Mutating a minibinder against a DUF6916 protein

The starting design was a helical minibinder of 90 residues, modelled against a DUF6916 domain-containing protein from Gammaproteobacteria. All structures and binding effects described here were computed, and none was measured.

Target sequence: MPEKLSLAELTKEMFSDYLGETFRLHLDNGDKIDMTLEEVTASRSHPIKGKEPTRQPFSILFCGPPPVLPQRMYTFEQEKMGMIENRFIVPIGEDQKGVYYQAVFS

Starting binder sequence: GKKERKLVKKLAKVALNDQQFEDAAVNLMITYRKYKKDEKERKKLVESARDILEKMAKKKPKEAKEIKKVVKSDKLLELFLEVLEELIPN

This is the structural model for those sequences.
């Protein structure tokens, strides 16, 4: 199994290699659902009082099947990237393709 | 009160010094700013804050006792959201 990457080591460029690929989101009941990585976008810094930024912030956008999942922390995985734990994922929209979720790497 | 705000601010700072919880807090604040005045959405935001803090308690045993006090109280969870908004300016 691939080694788990440190969250601080993840970059926009790493995720860009997996655009269009399937990630599996782990539900609390042990089920997994497939999400497609739709976008990887550089984002503006959200300055935090008393803290220096350590990387270029970015966000990722997944598309998954209905029904919409609640906004909370989930684990997702990808075959080569391994487990990406405790990502807070927010539903931001829905269309005929599916439900869209954003995660932030600040 | 003053003690409650100090407790909540301590926990917010702990979250913001750990990459996974910092990322969660930043993402939560994007949504919080949009929806904090909608009562139905505020309930979801409170549950999101509870989820983050529950996950933090599992990873941070030194803070777990204090976190458990906060997650039991919707009032303290709302204060946590307010303090995060202060610490993460728009």
């Amino acid at each position: 199994m691939p080694e788990k990457l440190s969250l601080a080591e993840l970059t926009k460029e790493m995720f860009s290699d997996y655009l269009g690929e399937t990630f599996r989101l782990h539900l609390d009941n042990g089920d997994k659902i497939d999400m497609t990585l739709e976008e990887v976008t550089a984002s503006r810094s959200h300055p935090i009082k008393g803290k220096e930024p350590t990387r270029q912030p970015f966000s990722i956008l997944f598309c998954g099947p209905p029904p919409v999942l609640p906004q909370r922390m989930y684990t997702f995985e990808q075959e080569k990237m391994g487990m990406i734990e405790n990502r807070f994922i927010v539903p931001i929209g829905e269309d005929q393709k599916g439900v869209y979720y954003q995660a932030v790497f600040s | 009160g003053k003690k409650e705000r100090k407790l909540v601010k301590k926990l917010a700072k702990v979250a913001l010094n750990d990459q996974q919880f910092e990322d969660a807090a930043v993402n939560l604040m994007i949504t919080y700013r949009k929806y904090k005045k909608d009562e139905k959405e505020r309930k979801k935001l409170v549950e999101s804050a509870r989820d983050i803090l529950e996950k933090m308690a599992k990873k941070k045993p030194k803070e777990a006792k204090e976190i458990k006090k906060v997650v039991k109280s919707d009032k303290l969870l709302e204060l946590f959201l307010e303090v995060l908004e202060e610490l993460i300016p728009n």

The binder's second helix lay across the target's strands, with Ala24, Asn27 and Leu28 against target Phe88 and with Asp23 forming salt bridges to target Arg55 and Arg87. The third helix covered target Gln71 to Met73, while the end of the first helix and the C-terminal tail met the target loop running from Arg44 to Lys51. Each step tested one binder mutation against the incumbent, the best design up to that point.

Step 1. Mutating glutamine 20 to leucine was predicted to reduce binding. In the second helix, Gln20 had packed against target Leu7 and Asn86 and hydrogen-bonded to the latter. Leucine kept only the Leu7 contact, and the salt bridge from binder Lys59 to target Glu85 also disappeared. The site probably preferred a polar tip that could pair with Asn86.

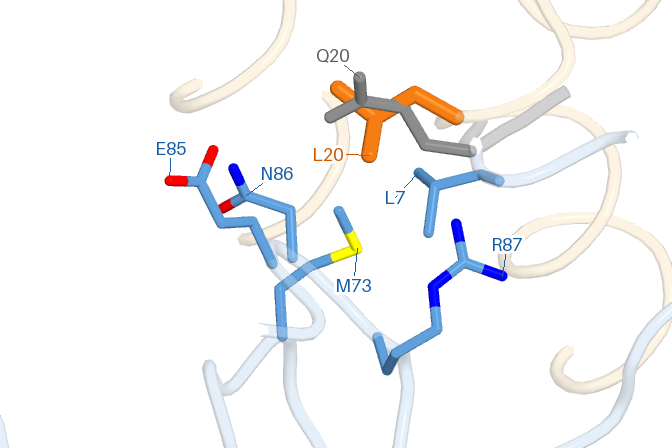
Glutamine 20 to leucine near target Leu7 and Asn86, with the old side chain gray, the new one orange and target residues blue. In every panel, a dashed line is a polar contact in that particular model; the discussion ignores those that don't recur across predictions.

Step 2. With serine 48 changed to tyrosine, the design scored far below the incumbent. This third-helix serine had rested on target Phe88 and hydrogen-bonded to both the side chain and backbone of target Gln71. The mutant could not be placed reliably on the target, perhaps because the large ring had no room.

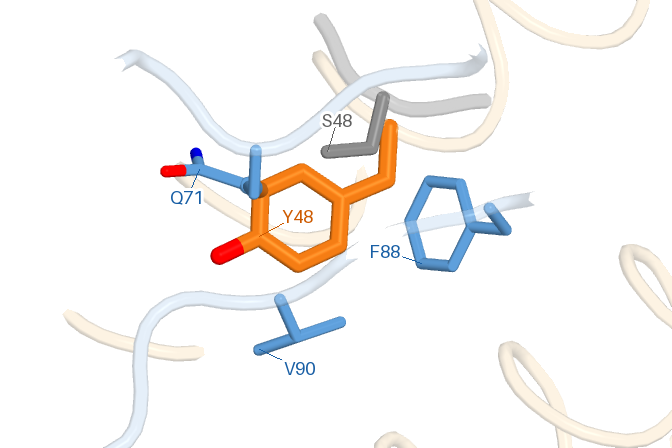
Serine 48 to tyrosine, with target Gln71, Phe88 and Val90.

Step 3. The mutation of asparagine 27 to histidine was expected to enhance affinity, and the design became the incumbent. Midway along the second helix, asparagine had touched target Phe88 and Val104 and hydrogen-bonded to the backbone of Phe88 and Gln102. Histidine retained that packing, extended it to target Val90, Gln102 and Ala103, and made a hydrogen bond to Gln102. Its ring apparently covered more of the strands while still offering a polar partner.

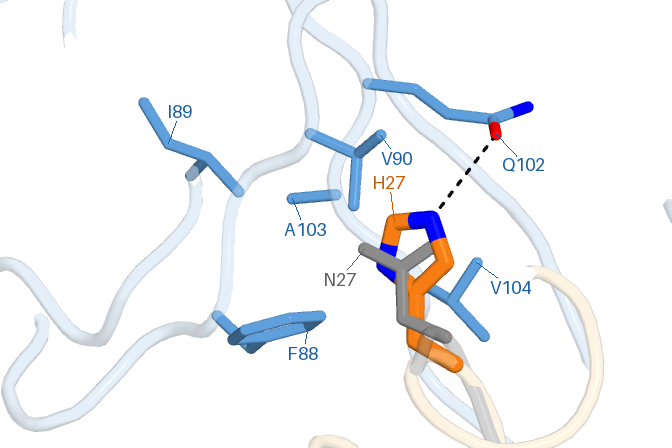
Asparagine 27 to histidine, with target Phe88, Val90, Gln102, Ala103 and Val104.

Step 4. Changing proline 89 to glutamate improved predicted binding, and the mutation was carried forward. In the binder's tail, proline had only grazed target Pro47 and Lys49. Glutamate packed against Pro47 and formed a backbone-to-backbone hydrogen bond with it. Because proline lacks an amide hydrogen and restricts the chain, the gain may have owed more to the backbone than to the new charge.

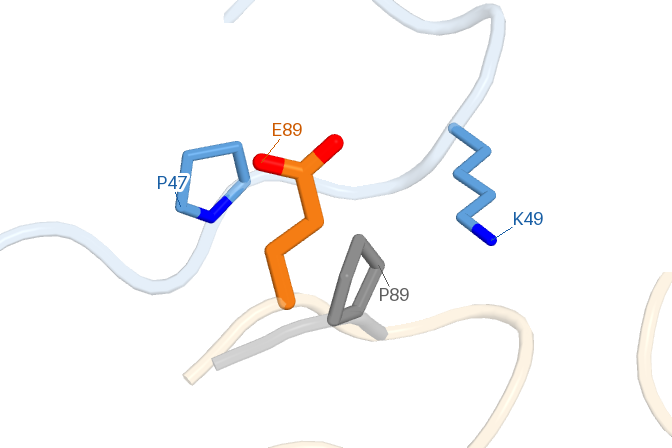
Proline 89 to glutamate, beside target Pro47 and Lys49.

Step 5. Replacing isoleucine 52 with alanine was predicted to make binding much worse. From the third helix, isoleucine had spanned target Met73 and Phe88, whereas alanine reached only Met73. The short side chain probably left a gap in this hydrophobic patch, which new contacts elsewhere did not offset.

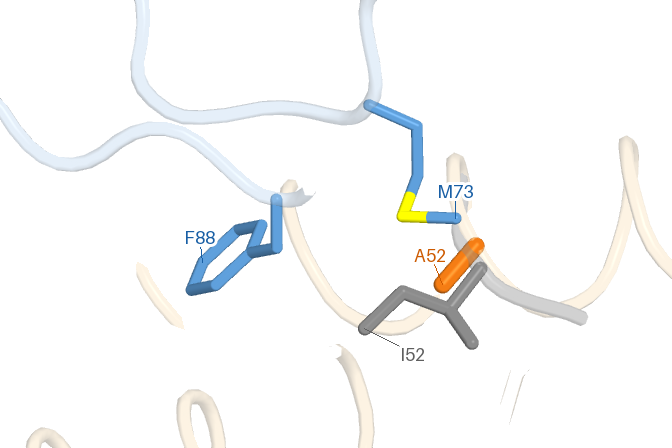
Isoleucine 52 to alanine, with target Met73 and Phe88.

Step 6. Mutating glutamine 19 to aspartate left predicted binding about unchanged, so the incumbent stayed. Near the start of the second helix, glutamine had touched target Leu7 and Ala8 and hydrogen-bonded to the backbone of target Ser106. Aspartate kept only the Ala8 contact, suggesting that the others contributed little.

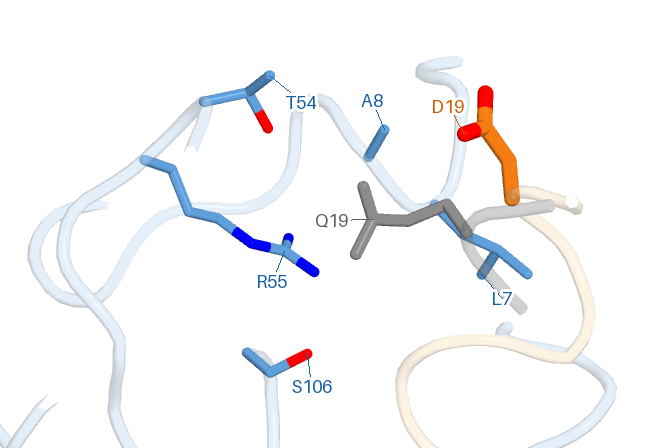
Glutamine 19 to aspartate, with target Leu7, Ala8 and Ser106.

Step 7. The mutation of glutamate 86 to leucine scored level with the incumbent and was not kept. This fifth-helix residue had made a backbone hydrogen bond to target Lys49, which the leucine version merely brushed. Neither side chain appeared to do much at the interface.

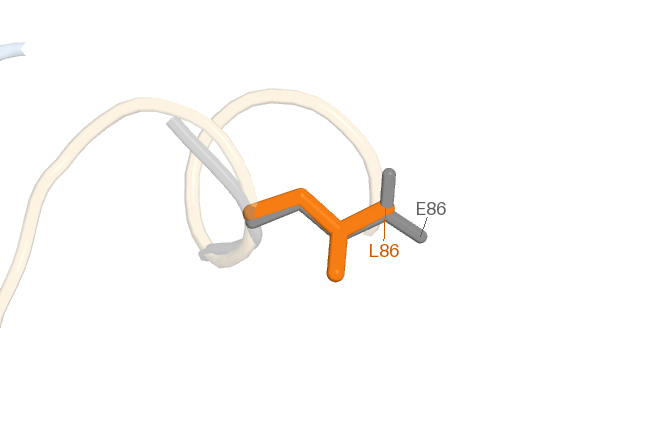
Glutamate 86 to leucine, with no target residue near enough to be drawn.

Step 8. When aspartate 23 was changed to glutamine, predicted binding fell sharply. This second-helix aspartate had formed salt bridges with target Arg55 and Arg87, packed against Arg87 and Phe105, and hydrogen-bonded to target Ser106. Glutamine lost all of these and touched only target Val104. A longer, neutral amide was probably a poor substitute for a carboxylate facing two positive charges.

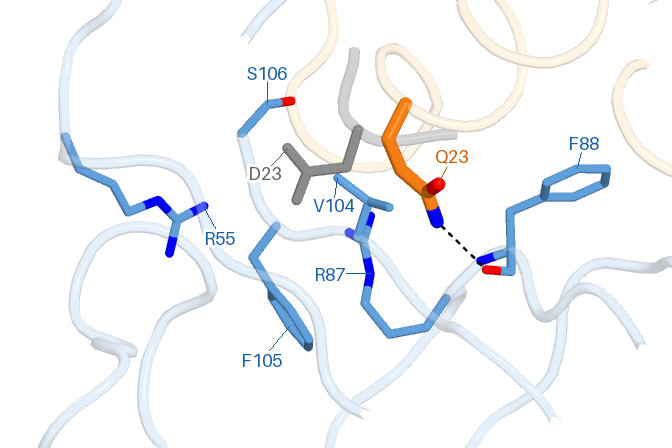
Aspartate 23 to glutamine, with target Arg55, Arg87, Val104, Phe105 and Ser106.

Step 9. Changing leucine 28 to isoleucine was expected to reduce affinity. Both residues packed from the second helix against target Phe88, so the contacts did not explain the loss. Isoleucine branches closer to the backbone, which may have suited the helix or the aromatic ring less well.

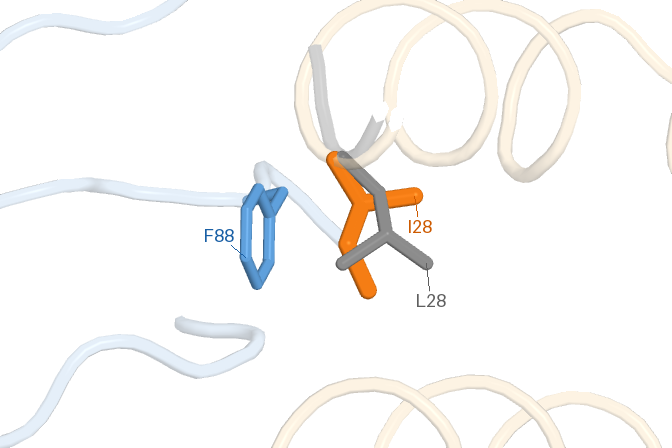
Leucine 28 to isoleucine, against target Phe88.

Step 10. With isoleucine 52 mutated to threonine, the design was predicted to bind far worse. Like alanine, threonine kept the contact with target Met73 but lost Phe88. It branches as isoleucine does but is shorter and polar, so the two results together suggested a need for hydrophobic bulk reaching both target residues.

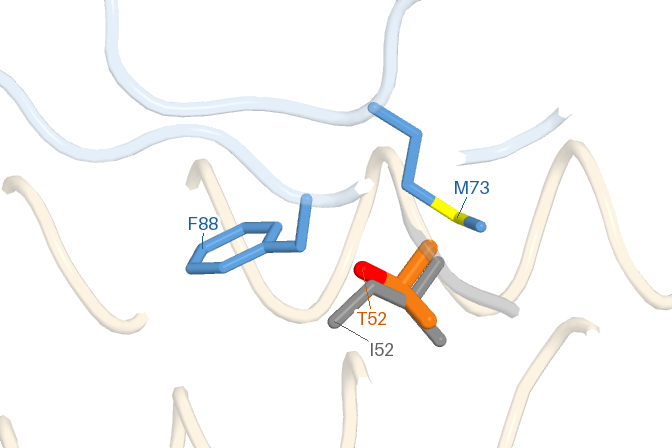
Isoleucine 52 to threonine, with target Met73 and Phe88.

Step 11. Mutating phenylalanine 21 to tryptophan made little difference to predicted binding, and the incumbent remained. The larger ring in the second helix kept the contact with target Met73 and added one with target Asn86. However, binder Gln20 lost its hydrogen bond to Asn86, and binder Ala24 no longer touched target Phe88. Gains and losses may have cancelled.

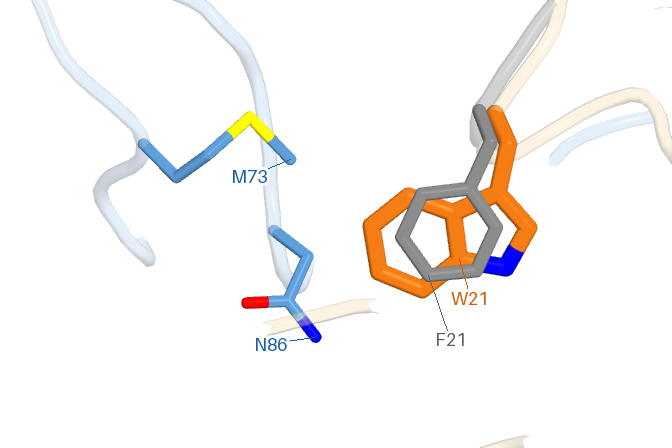
Phenylalanine 21 to tryptophan, with target Met73 and Asn86.

Step 12. The mutation of lysine 55 to phenylalanine was expected to reduce affinity greatly. This third-helix lysine had lain against target Met73, and phenylalanine touched both Met73 and Asn86. Along the same helix, however, Ser48 lost its bond to the backbone of target Gln71, Asp51 stopped packing on Met73, and Lys59 lost its salt bridge to target Glu85. The rigid ring may have disturbed how the whole helix sat.

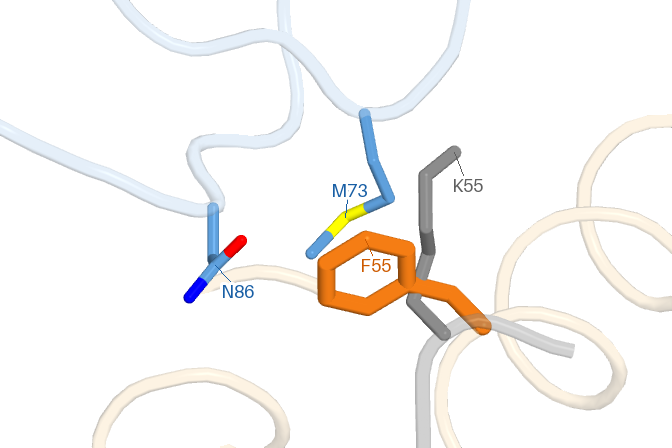
Lysine 55 to phenylalanine, with target Met73 and Asn86.

Step 13. Changing leucine 16 to glutamate put the design far below the incumbent in predicted binding. Both versions of this first-helix residue packed against target Ile48 and made a backbone hydrogen bond to target Lys51, so their own contacts gave no explanation. A charge beside the hydrophobic Ile48 may have been costly. The binder's tail also loosened, with Glu89 no longer packing on target Pro47 and Asn90 losing its bond to target Arg44.

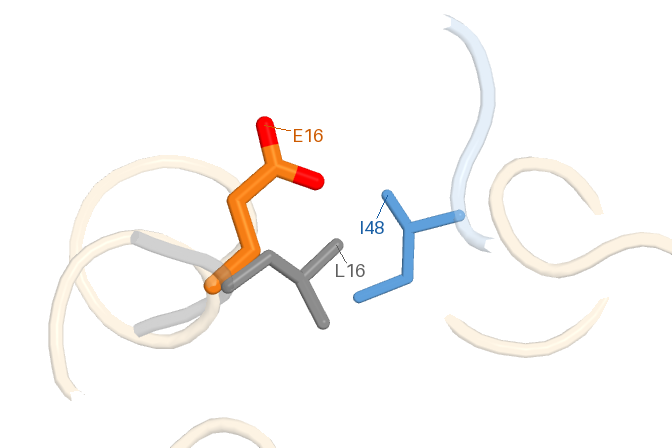
Leucine 16 to glutamate, beside target Ile48.

Step 14. After glutamine 20 was mutated to glutamate, predicted binding was essentially unchanged, and glutamine stayed. Unlike leucine, glutamate preserved the packing and hydrogen bond with target Asn86, along with the Leu7 contact. This supported a preference for a polar tip, although the new charge sat near the similarly charged target Glu85.

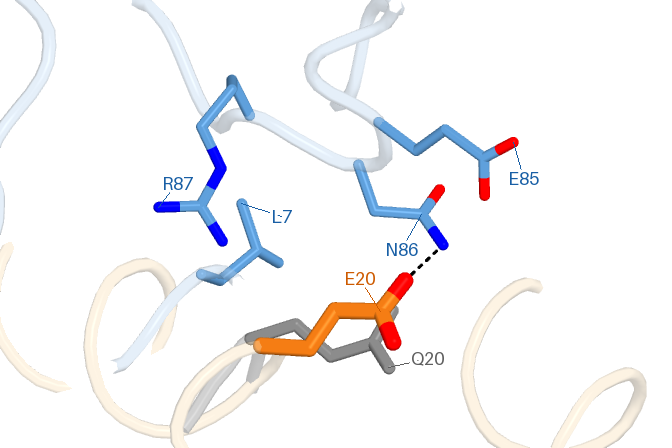
Glutamine 20 to glutamate, with target Leu7, Glu85, Asn86 and Arg87.

Step 15. Shortening glutamate 22 to aspartate had no clear effect on predicted affinity and was not adopted. The second-helix side chain stopped packing against target Ile48 but kept its salt bridge with target Lys51. Either length seemed adequate for pairing with the flexible lysine.

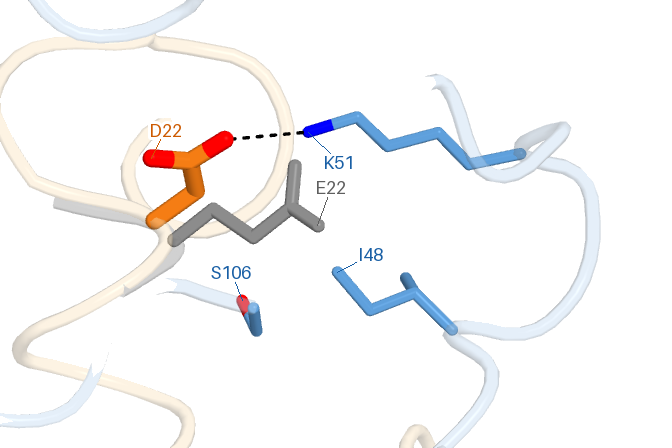
Glutamate 22 to aspartate, with target Ile48, Lys51 and Ser106.

Step 16. With threonine 31 changed to isoleucine, the design was predicted to bind better and became the incumbent. From the second helix, threonine had made only glancing contact with target Gln71 and Val90. Isoleucine packed against Val90, and this hydrophobic contact apparently outweighed the loss of the bond between binder Ser48 and the Gln71 backbone.

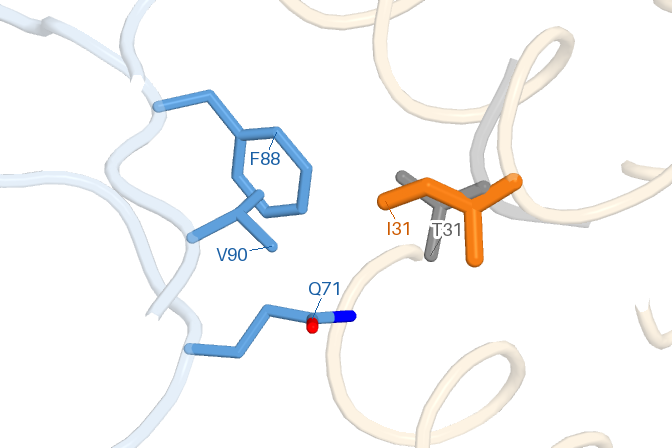
Threonine 31 to isoleucine, with target Gln71, Phe88 and Val90.

Step 17. Mutating histidine 27 to phenylalanine reduced predicted binding. Phenylalanine packed against the same target residues, from Phe88 and Val90 to Gln102, Ala103 and Val104, but could not hydrogen-bond to Gln102. Taken with the asparagine comparison, this suggested that the site rewarded a ring and a polar group together.

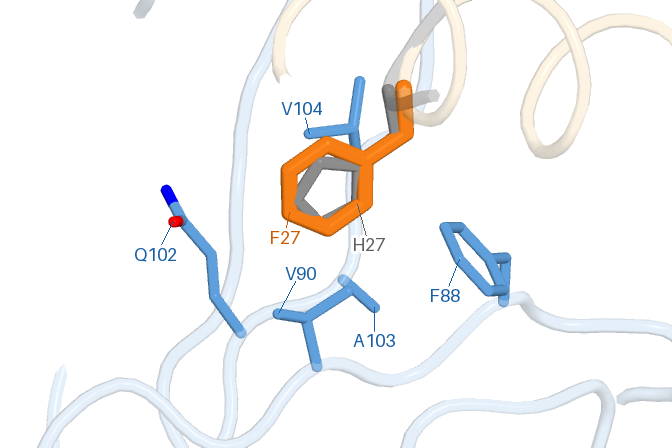
Histidine 27 to phenylalanine, with target Phe88, Val90, Gln102, Ala103 and Val104.

The best design overall carried three mutations: asparagine 27 to histidine, threonine 31 to isoleucine and proline 89 to glutamate. It was predicted to bind far better than the starting design, and its interface was modelled with confidence.

Final binder sequence: GKKERKLVKKLAKVALNDQQFEDAAVHLMIIYRKYKKDEKERKKLVESARDILEKMAKKKPKEAKEIKKVVKSDKLLELFLEVLEELIEN

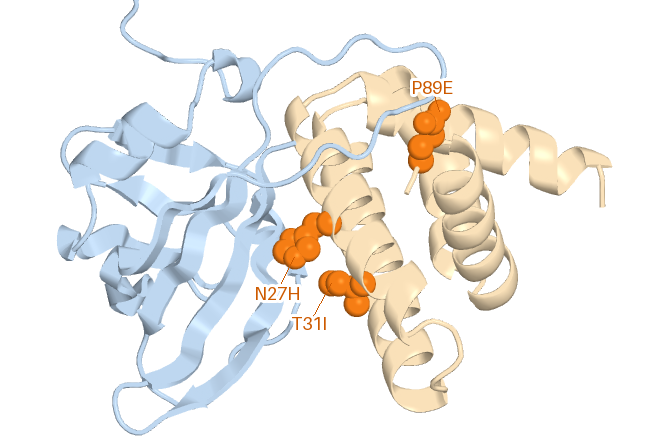
The final complex, with the target pale blue, the binder pale orange and side chains that differ from the start as orange spheres.

Against this target, the predictions favored close hydrophobic packing over the strands, with binder Ile52 spanning target Met73 and Phe88, Leu28 against Phe88, and Ile31 against Val90. They also favored specific polar partners: binder Asp23 for target Arg55 and Arg87, His27 for Gln102, and glutamine or glutamate at position 20 for Asn86. Along the target loop, they preferred leucine at binder position 16 beside Ile48 and a tail whose backbone could bond to Pro47. Binder positions 19, 21, 22 and 86 each tolerated the one substitution tried. The predictions argued against large aromatic rings at binder positions 48 and 55, smaller side chains at 52, isoleucine at 28, a negative charge at 16, loss of the charge at 23, and purely hydrophobic residues at 20 and 27.